The target is the TRAM domain of ribosomal protein uS12 methylthiotransferase RimO from Rhodopseudomonas palustris: KRKVGTRQQVIIDEAGPNGAKGRSKADAPQIDGHVYLSSRRPLRVGELVTAKIDRADAYDLHGTVAG

The starting antibody Fv, numbered sequentially along each chain, is: VH: QVQLQQSGPRLVRPSQTLSLTCAISGDSISALYKYWSWIRQSPSRGLEWLGRTTANVFIPNKYAVSVESRITVNPDTSRNQFTLQLNSVTPEDTALYYCARVELGIGGSYTIDYWGQGTLVTVSS VL: QSALTQPASVSGSPGQSITISCTGTSSNIGGGHDVHWYQQHPDKAPKVLLYENSKRASGVSSRFSGSKSGNTASLTISGLQAEDQADYHCQSIDRNRRLVFGGGTKLTVL

Predicted structure:
Amino acid sequence: KRKVGTRQQVIIDEAGPNGAKGRSKADAPQIDGHVYLSSRRPLRVGELVTAKIDRADAYDLHGTVAG
Amino acid sequence: QVQLQQSGPRLVRPSQTLSLTCAISGDSISALYKYWSWIRQSPSRGLEWLGRTTANVFIPNKYAVSVESRITVNPDTSRNQFTLQLNSVTPEDTALYYCARVELGIGGSYTIDYWGQGTLVTVSS
Amino acid sequence: QSALTQPASVSGSPGQSITISCTGTSSNIGGGHDVHWYQQHPDKAPKVLLYENSKRASGVSSRFSGSKSGNTASLTISGLQAEDQADYHCQSIDRNRRLVFGGGTKLTVL
């Protein structure tokens, strides 16, 4: 979709050793989609990260943390 | 090249648990944008997707409604494999079982690009 | 009672063209979800033939083509050959992103 290949600001809702689940700062509050991330570094709940979006399905985005 | 190698028993008694393993070579279970699935095939029902897992713990497993109360699919990242457990089997679970890799495409499509060799499982007393 | 409807069988003679249909509902194909096609020869696992409605997998002849409109996808095989005799399965996803299949179509080349 339009967001694939872009960099998005993602707020981390859940974090673990292998990645995280968050939501895009750019999405409207009425759009309830998740951003699933992989990361080389540990992420923290509430952290704002920049992620490259690599895939999209109907409701969710998938990406990797930049930096 | 990617290969999916299945193993597990071919005969299971009713009420027992059917357990199968799929070993992955030529790829990693942790590969991005891959889902690791089980599919079965029978003459009466054709191909039937059962469920899938991924190594990303935040992406929930997903199962077919018809089996969701009895099925578990788990990754094993240390052995680069994934498993199927189907509880409380009946003769209607007799089928040819395949493991498979599903690719999440850029636009959100779900394509099965590699299949295991198949394991015919008979559920009978 | 497959989620997607395919004819049970189709036949054709060498050199002819045939079309296999795959019809769903608004919850799958009609909801805008792509259709993929798999070829399965006897005693073999299926293999991807077409994906994302019309794209050919690596090594697949241009004799195989696909399209989708509304609730229905189509697989067309032109210049039919004996080797095309196989089962053909269509697949999509539903609104909850569960994979759904057609009932399969047995193609006989006479």

Every structure and every effect on binding described here is predicted by computer, not measured.

What happens with serine in place of heavy-chain Tyr35, in CDR-H1?

The variant is inferior by the score to the starting design, which remains the running best. Neither can be placed reliably on the target, so contacts cannot explain the difference.

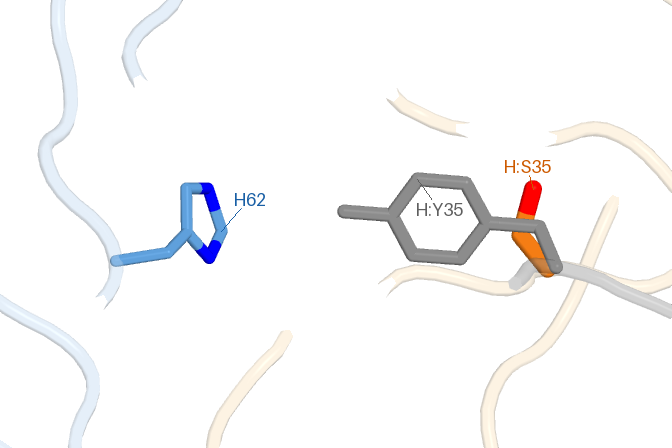
Serine in place of heavy-chain Tyr35 is shown with target His62, the old side chain in gray, the new one in orange and the target in blue. These views use one predicted model apiece and draw its polar contacts as dashes; only those that persist from model to model count as bonds in the text.

How does glutamate fare in place of heavy-chain Phe58, in CDR-H2?

By the score it is inferior, and Phe58 stays. The change trades an aromatic ring for a negative charge, but with both complexes uncertain, the cost cannot be traced to a contact.

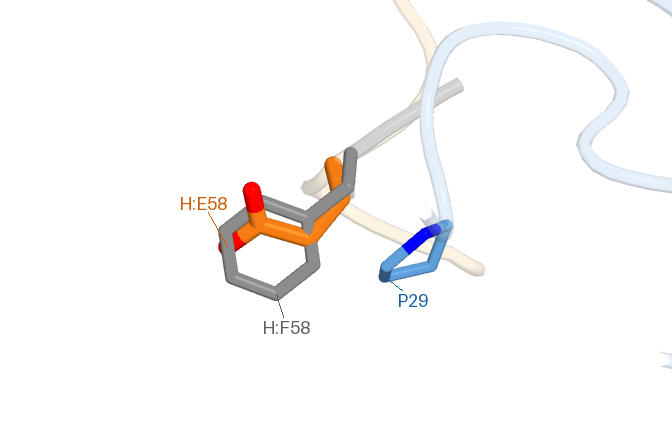
Glutamate in place of heavy-chain Phe58 is shown with target Pro29, the old binder overlaid on the new pose.

What comes of arginine in place of heavy-chain Tyr110, in CDR-H3?

This variant is superior by the score and becomes the running best. The antibody now takes up a credible position on the target, with Arg110 forming a salt bridge to target Asp57. Pairing a positive side chain with this acidic residue probably helps anchor the loop.

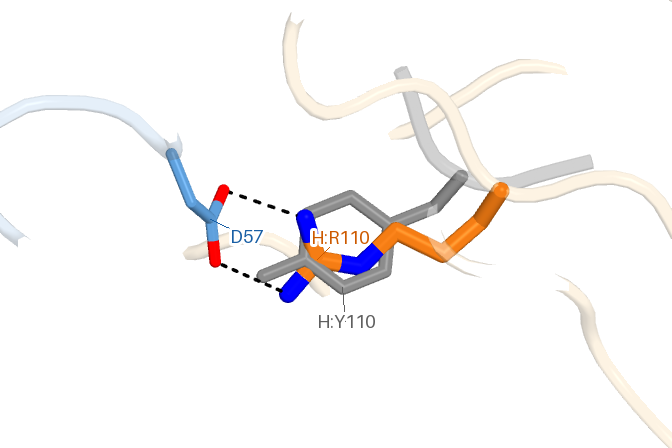
Arginine in place of heavy-chain Tyr110 is shown with target Asp57.

What does valine do in place of heavy-chain Leu104, in CDR-H3?

It is far inferior by the score and is dropped. Leu104 rests against target Arg55, Asp57 and His62, and its backbone hydrogen-bonds to Arg55. With valine, the antibody's placement becomes uncertain. Valine is also hydrophobic, but it is shorter and branches next to the backbone, so it may fail to reach across this patch.

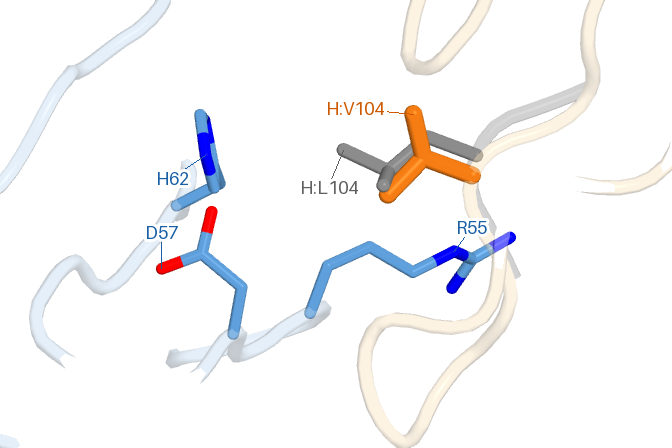
Valine in place of heavy-chain Leu104 is shown with target Arg55, Asp57 and His62.

How does the design respond to tryptophan in place of heavy-chain Tyr33, in CDR-H1?

By the score, the result is far inferior to the running best. Tyr33 hydrogen-bonds to target Asp54 and lies against Asp54, Arg55 and His62, whereas the tryptophan variant yields no dependable complex. Tryptophan lacks the hydroxyl, and its double ring may be too large for the site.

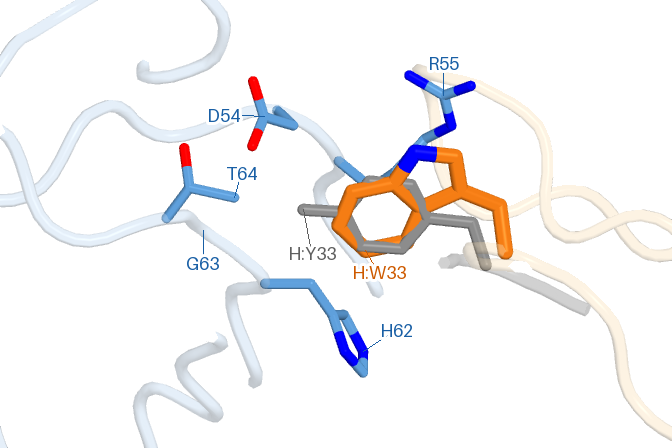
Tryptophan in place of heavy-chain Tyr33 is shown with target Asp54, Arg55, His62, Gly63 and Thr64.

What about tryptophan in place of heavy-chain Ile106, in CDR-H3?

This too is far inferior by the score. Ile106 sits against target Val4 and Arg55, and its backbone hydrogen-bonds to that of target Ala56. With tryptophan there is no trustworthy arrangement of the two proteins, perhaps because its bulk keeps the backbones from pairing.

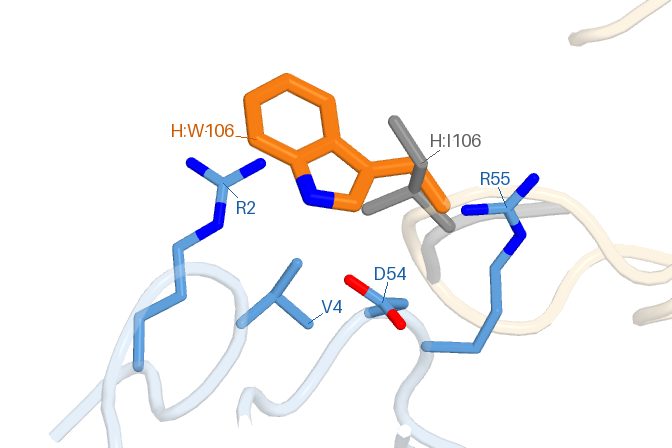
Tryptophan in place of heavy-chain Ile106 is shown with target Arg2, Val4, Asp54 and Arg55.

How does histidine fare in place of heavy-chain Tyr33?

Histidine is inferior by the score, so tyrosine stays. The smaller ring still meets target Arg55, but it loses the hydrogen bond to Asp54 and the packing with Asp54 and His62. Heavy-chain Phe58 also loses contact with target Gly19. Together with the tryptophan result, this suggests that the site favors tyrosine's particular reach and hydroxyl, and that an aromatic ring alone is not enough.

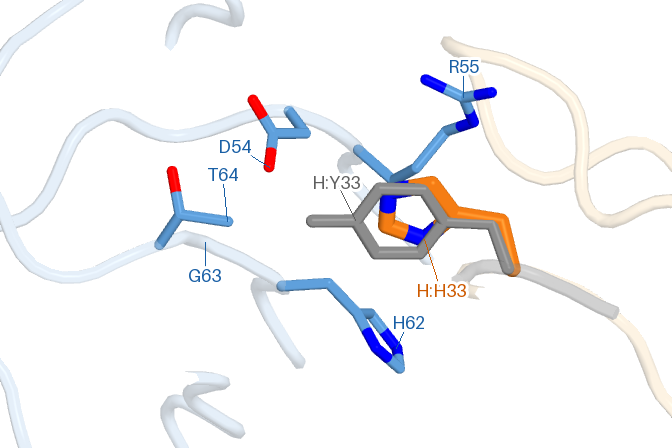
Histidine in place of heavy-chain Tyr33 is shown with target Asp54, Arg55, His62, Gly63 and Thr64.

What follows from aspartate in place of heavy-chain Gly105, in CDR-H3?

The variant is inferior by the score and is set aside. Like glycine, aspartate only grazes target Arg55, forming no salt bridge despite their opposite charges. Heavy-chain Asn56 gains a hydrogen bond to the backbone of target Leu37, but heavy-chain Leu104 loses its contact with target Asp57, and light-chain Arg97 loses its salt bridge to target Asp60. The loop may need glycine's flexibility, or an added negative charge may sit poorly near the target's aspartates.

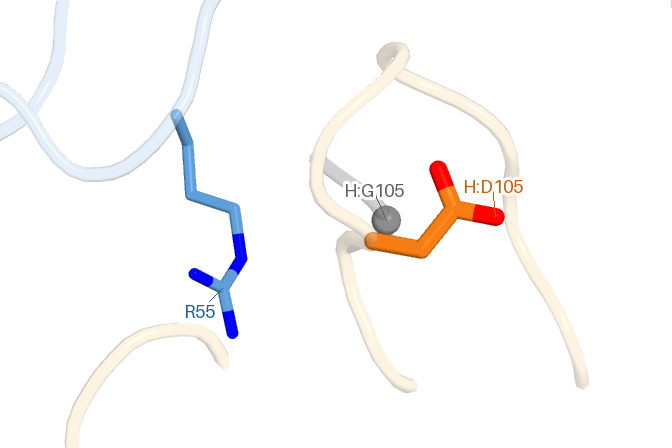
Aspartate in place of heavy-chain Gly105 is shown with target Arg55.

What does asparagine do in place of heavy-chain Tyr35?

It proves far inferior by the score. In the running best, Tyr35 only brushes target Asp57 and His62, yet with asparagine the complex is no longer reliably modelled. Such light contacts do not explain so large a loss. Since serine also fares poorly here, the ring may support the shape of the antibody's own loops.

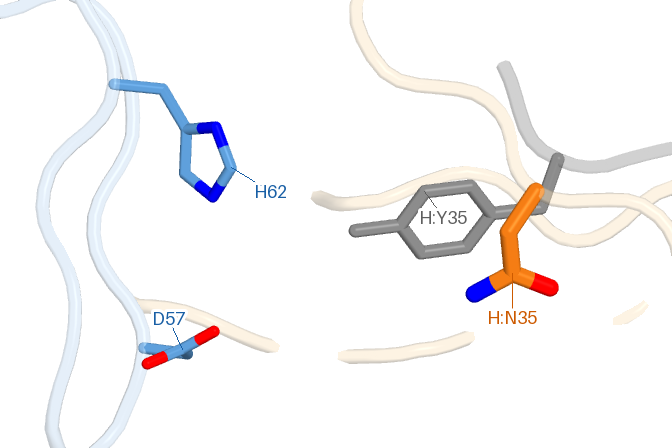
Asparagine in place of heavy-chain Tyr35 is shown with target Asp57 and His62.

What happens with proline in place of heavy-chain Ile106 together with leucine in place of heavy-chain Gly107?

The pair is superior by the score, and both changes join Arg110 in the running best. Pro106 gives up isoleucine's contact with target Val4 but keeps the packing on Arg55 and the backbone hydrogen bond with Ala56. Where Gly107 hardly reaches target Lys1 and Ala56, Leu107 lies against Lys1. Heavy-chain Val57 also gains a backbone-to-backbone hydrogen bond with target Asn18. Proline may stiffen CDR-H3 while leucine adds contact surface, but neither is tested alone, so neither can take the credit.

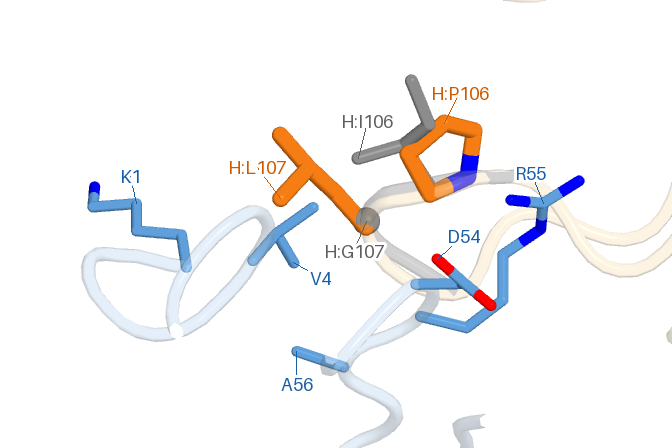
Proline and leucine in place of heavy-chain Ile106 and Gly107 are shown with target Lys1, Val4, Asp54, Arg55 and Ala56.

How does the design fare with the original tyrosine in place of heavy-chain Arg110?

The reversal is inferior by the score, and arginine stays. Tyrosine hydrogen-bonds to target Asp57 and packs against it, but the salt bridge is gone. Elsewhere, heavy-chain Phe58 reaches target Tyr36, the backbone of heavy-chain Leu107 hydrogen-bonds to target Lys1, and light-chain Arg97 leans on target Asp57. Meanwhile, heavy-chain Asn56 leaves target Gly19 and heavy-chain Val57 loses its bond to target Asn18. Arginine comes out ahead in both backgrounds, which suggests that Asp57 is better served by a charged partner than by a neutral one.

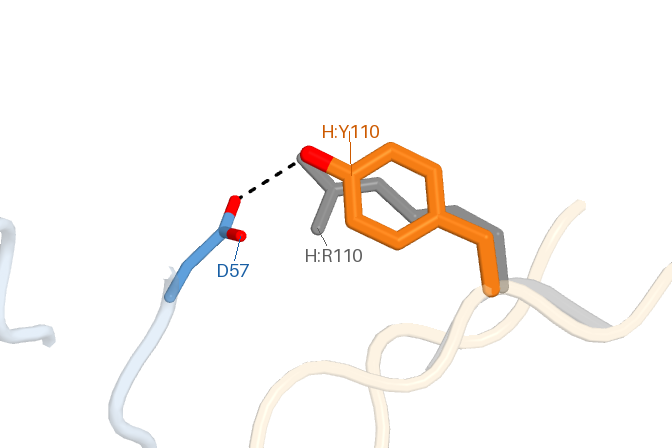
Tyrosine in place of heavy-chain Arg110 is shown with target Asp57.

What comes of arginine in place of heavy-chain Asn56, in CDR-H2?

The two are about level by the score, so the running best stands. Asn56 rests on target Gly19, while arginine hydrogen-bonds to the backbones of target Asn18 and Leu37. Heavy-chain Leu32 and Phe58 gain contacts with target Ser38 and Tyr36, respectively, and the backbone of heavy-chain Ala55 bonds to target Asn18 as that of Val57 lets go. The extra contacts bring no clear benefit, possibly because holding a long, flexible side chain still has a cost.

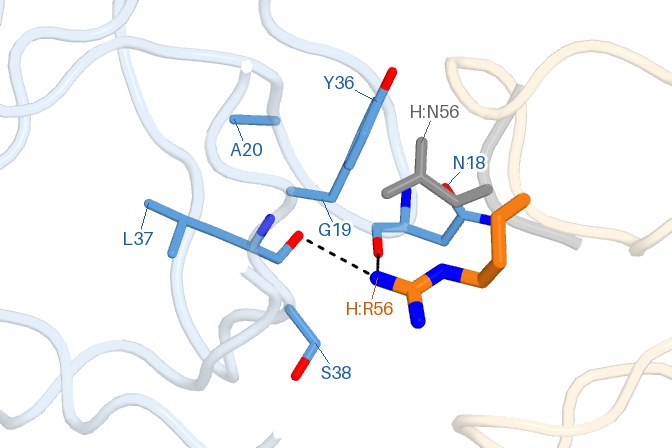
Arginine in place of heavy-chain Asn56 is shown with target Asn18, Gly19, Ala20, Tyr36, Leu37 and Ser38.

What about glutamine in place of heavy-chain Asn56?

By the score glutamine is superior, and it is carried forward. It leaves target Gly19 and only skims target His62. Around it, heavy-chain Leu32 meets target Ser38, heavy-chain Val57 trades its bond to target Asn18 for packing on Gly19, and heavy-chain Phe58 trades target Gly19 for Tyr36. The longer amide may let its neighbors settle more favorably, but arginine produces some of the same shifts without a gain, so the contacts offer only a partial explanation.

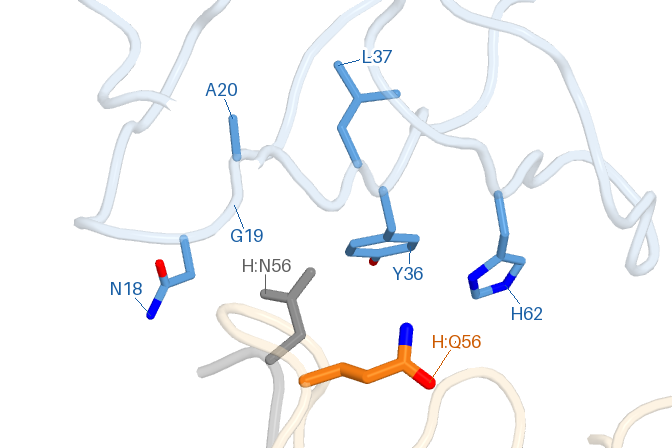
Glutamine in place of heavy-chain Asn56 is shown with target Asn18, Gly19, Ala20, Tyr36, Leu37 and His62.

What does proline do in place of heavy-chain Val57, in CDR-H2?

This variant is inferior by the score, and valine stays. Both side chains lie against target Gly19, so the contacts do not account for the loss. Proline's restricted backbone may suit this loop poorly.

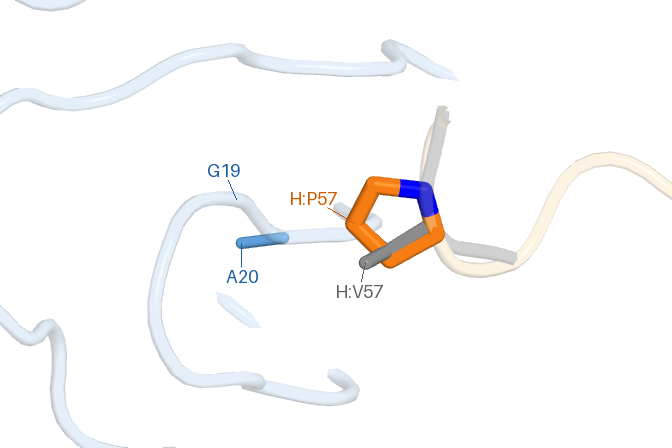
Proline in place of heavy-chain Val57 is shown with target Gly19 and Ala20.

The overall best carries heavy-chain Gln56, Pro106, Leu107 and Arg110. It is far superior by the score to the starting design, and its interface is predicted with moderate confidence. Its sequence is: VH: QVQLQQSGPRLVRPSQTLSLTCAISGDSISALYKYWSWIRQSPSRGLEWLGRTTAQVFIPNKYAVSVESRITVNPDTSRNQFTLQLNSVTPEDTALYYCARVELGPLGSRTIDYWGQGTLVTVSS VL: QSALTQPASVSGSPGQSITISCTGTSSNIGGGHDVHWYQQHPDKAPKVLLYENSKRASGVSSRFSGSKSGNTASLTISGLQAEDQADYHCQSIDRNRRLVFGGGTKLTVL

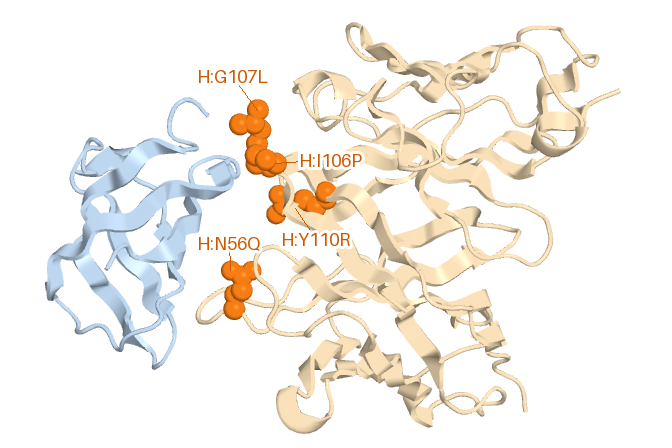
The whole final complex is shown with the target in pale blue, the binder in pale orange and the side chains that differ from the start as orange spheres.

The predictions favor a binder that matches the charges along the target's stretch from Asp54 to His62. Heavy-chain Arg110 pairs with target Asp57, light-chain Arg97 with target Asp57 and Asp60, and heavy-chain Glu103 with target Arg55, although only position 110 is tested directly. Shape appears to matter as well: heavy-chain Tyr33 hydrogen-bonds to target Asp54, and heavy-chain Leu104 spans target Arg55, Asp57 and His62. The backbones of heavy-chain Pro106 and Gly108 pair with target Ala56, and that proline is favored in combination with Leu107, which covers target Lys1.

At a second patch, the ring of heavy-chain Phe58 lies across target Glu14 to Gly16, Ala20, Lys21 and Tyr36, with further hydrophobic contact from heavy-chain Leu32, Val57 and Ile59. The predictions also favor heavy-chain Tyr35, Gln56 and Gly105, though these scarcely touch the target. At heavy-chain positions, they argue against tryptophan at 33 or 106, histidine at 33, small polar residues at 35, proline at 57, acidic residues at 58 or 105, the shorter valine at 104 and uncharged tyrosine at 110.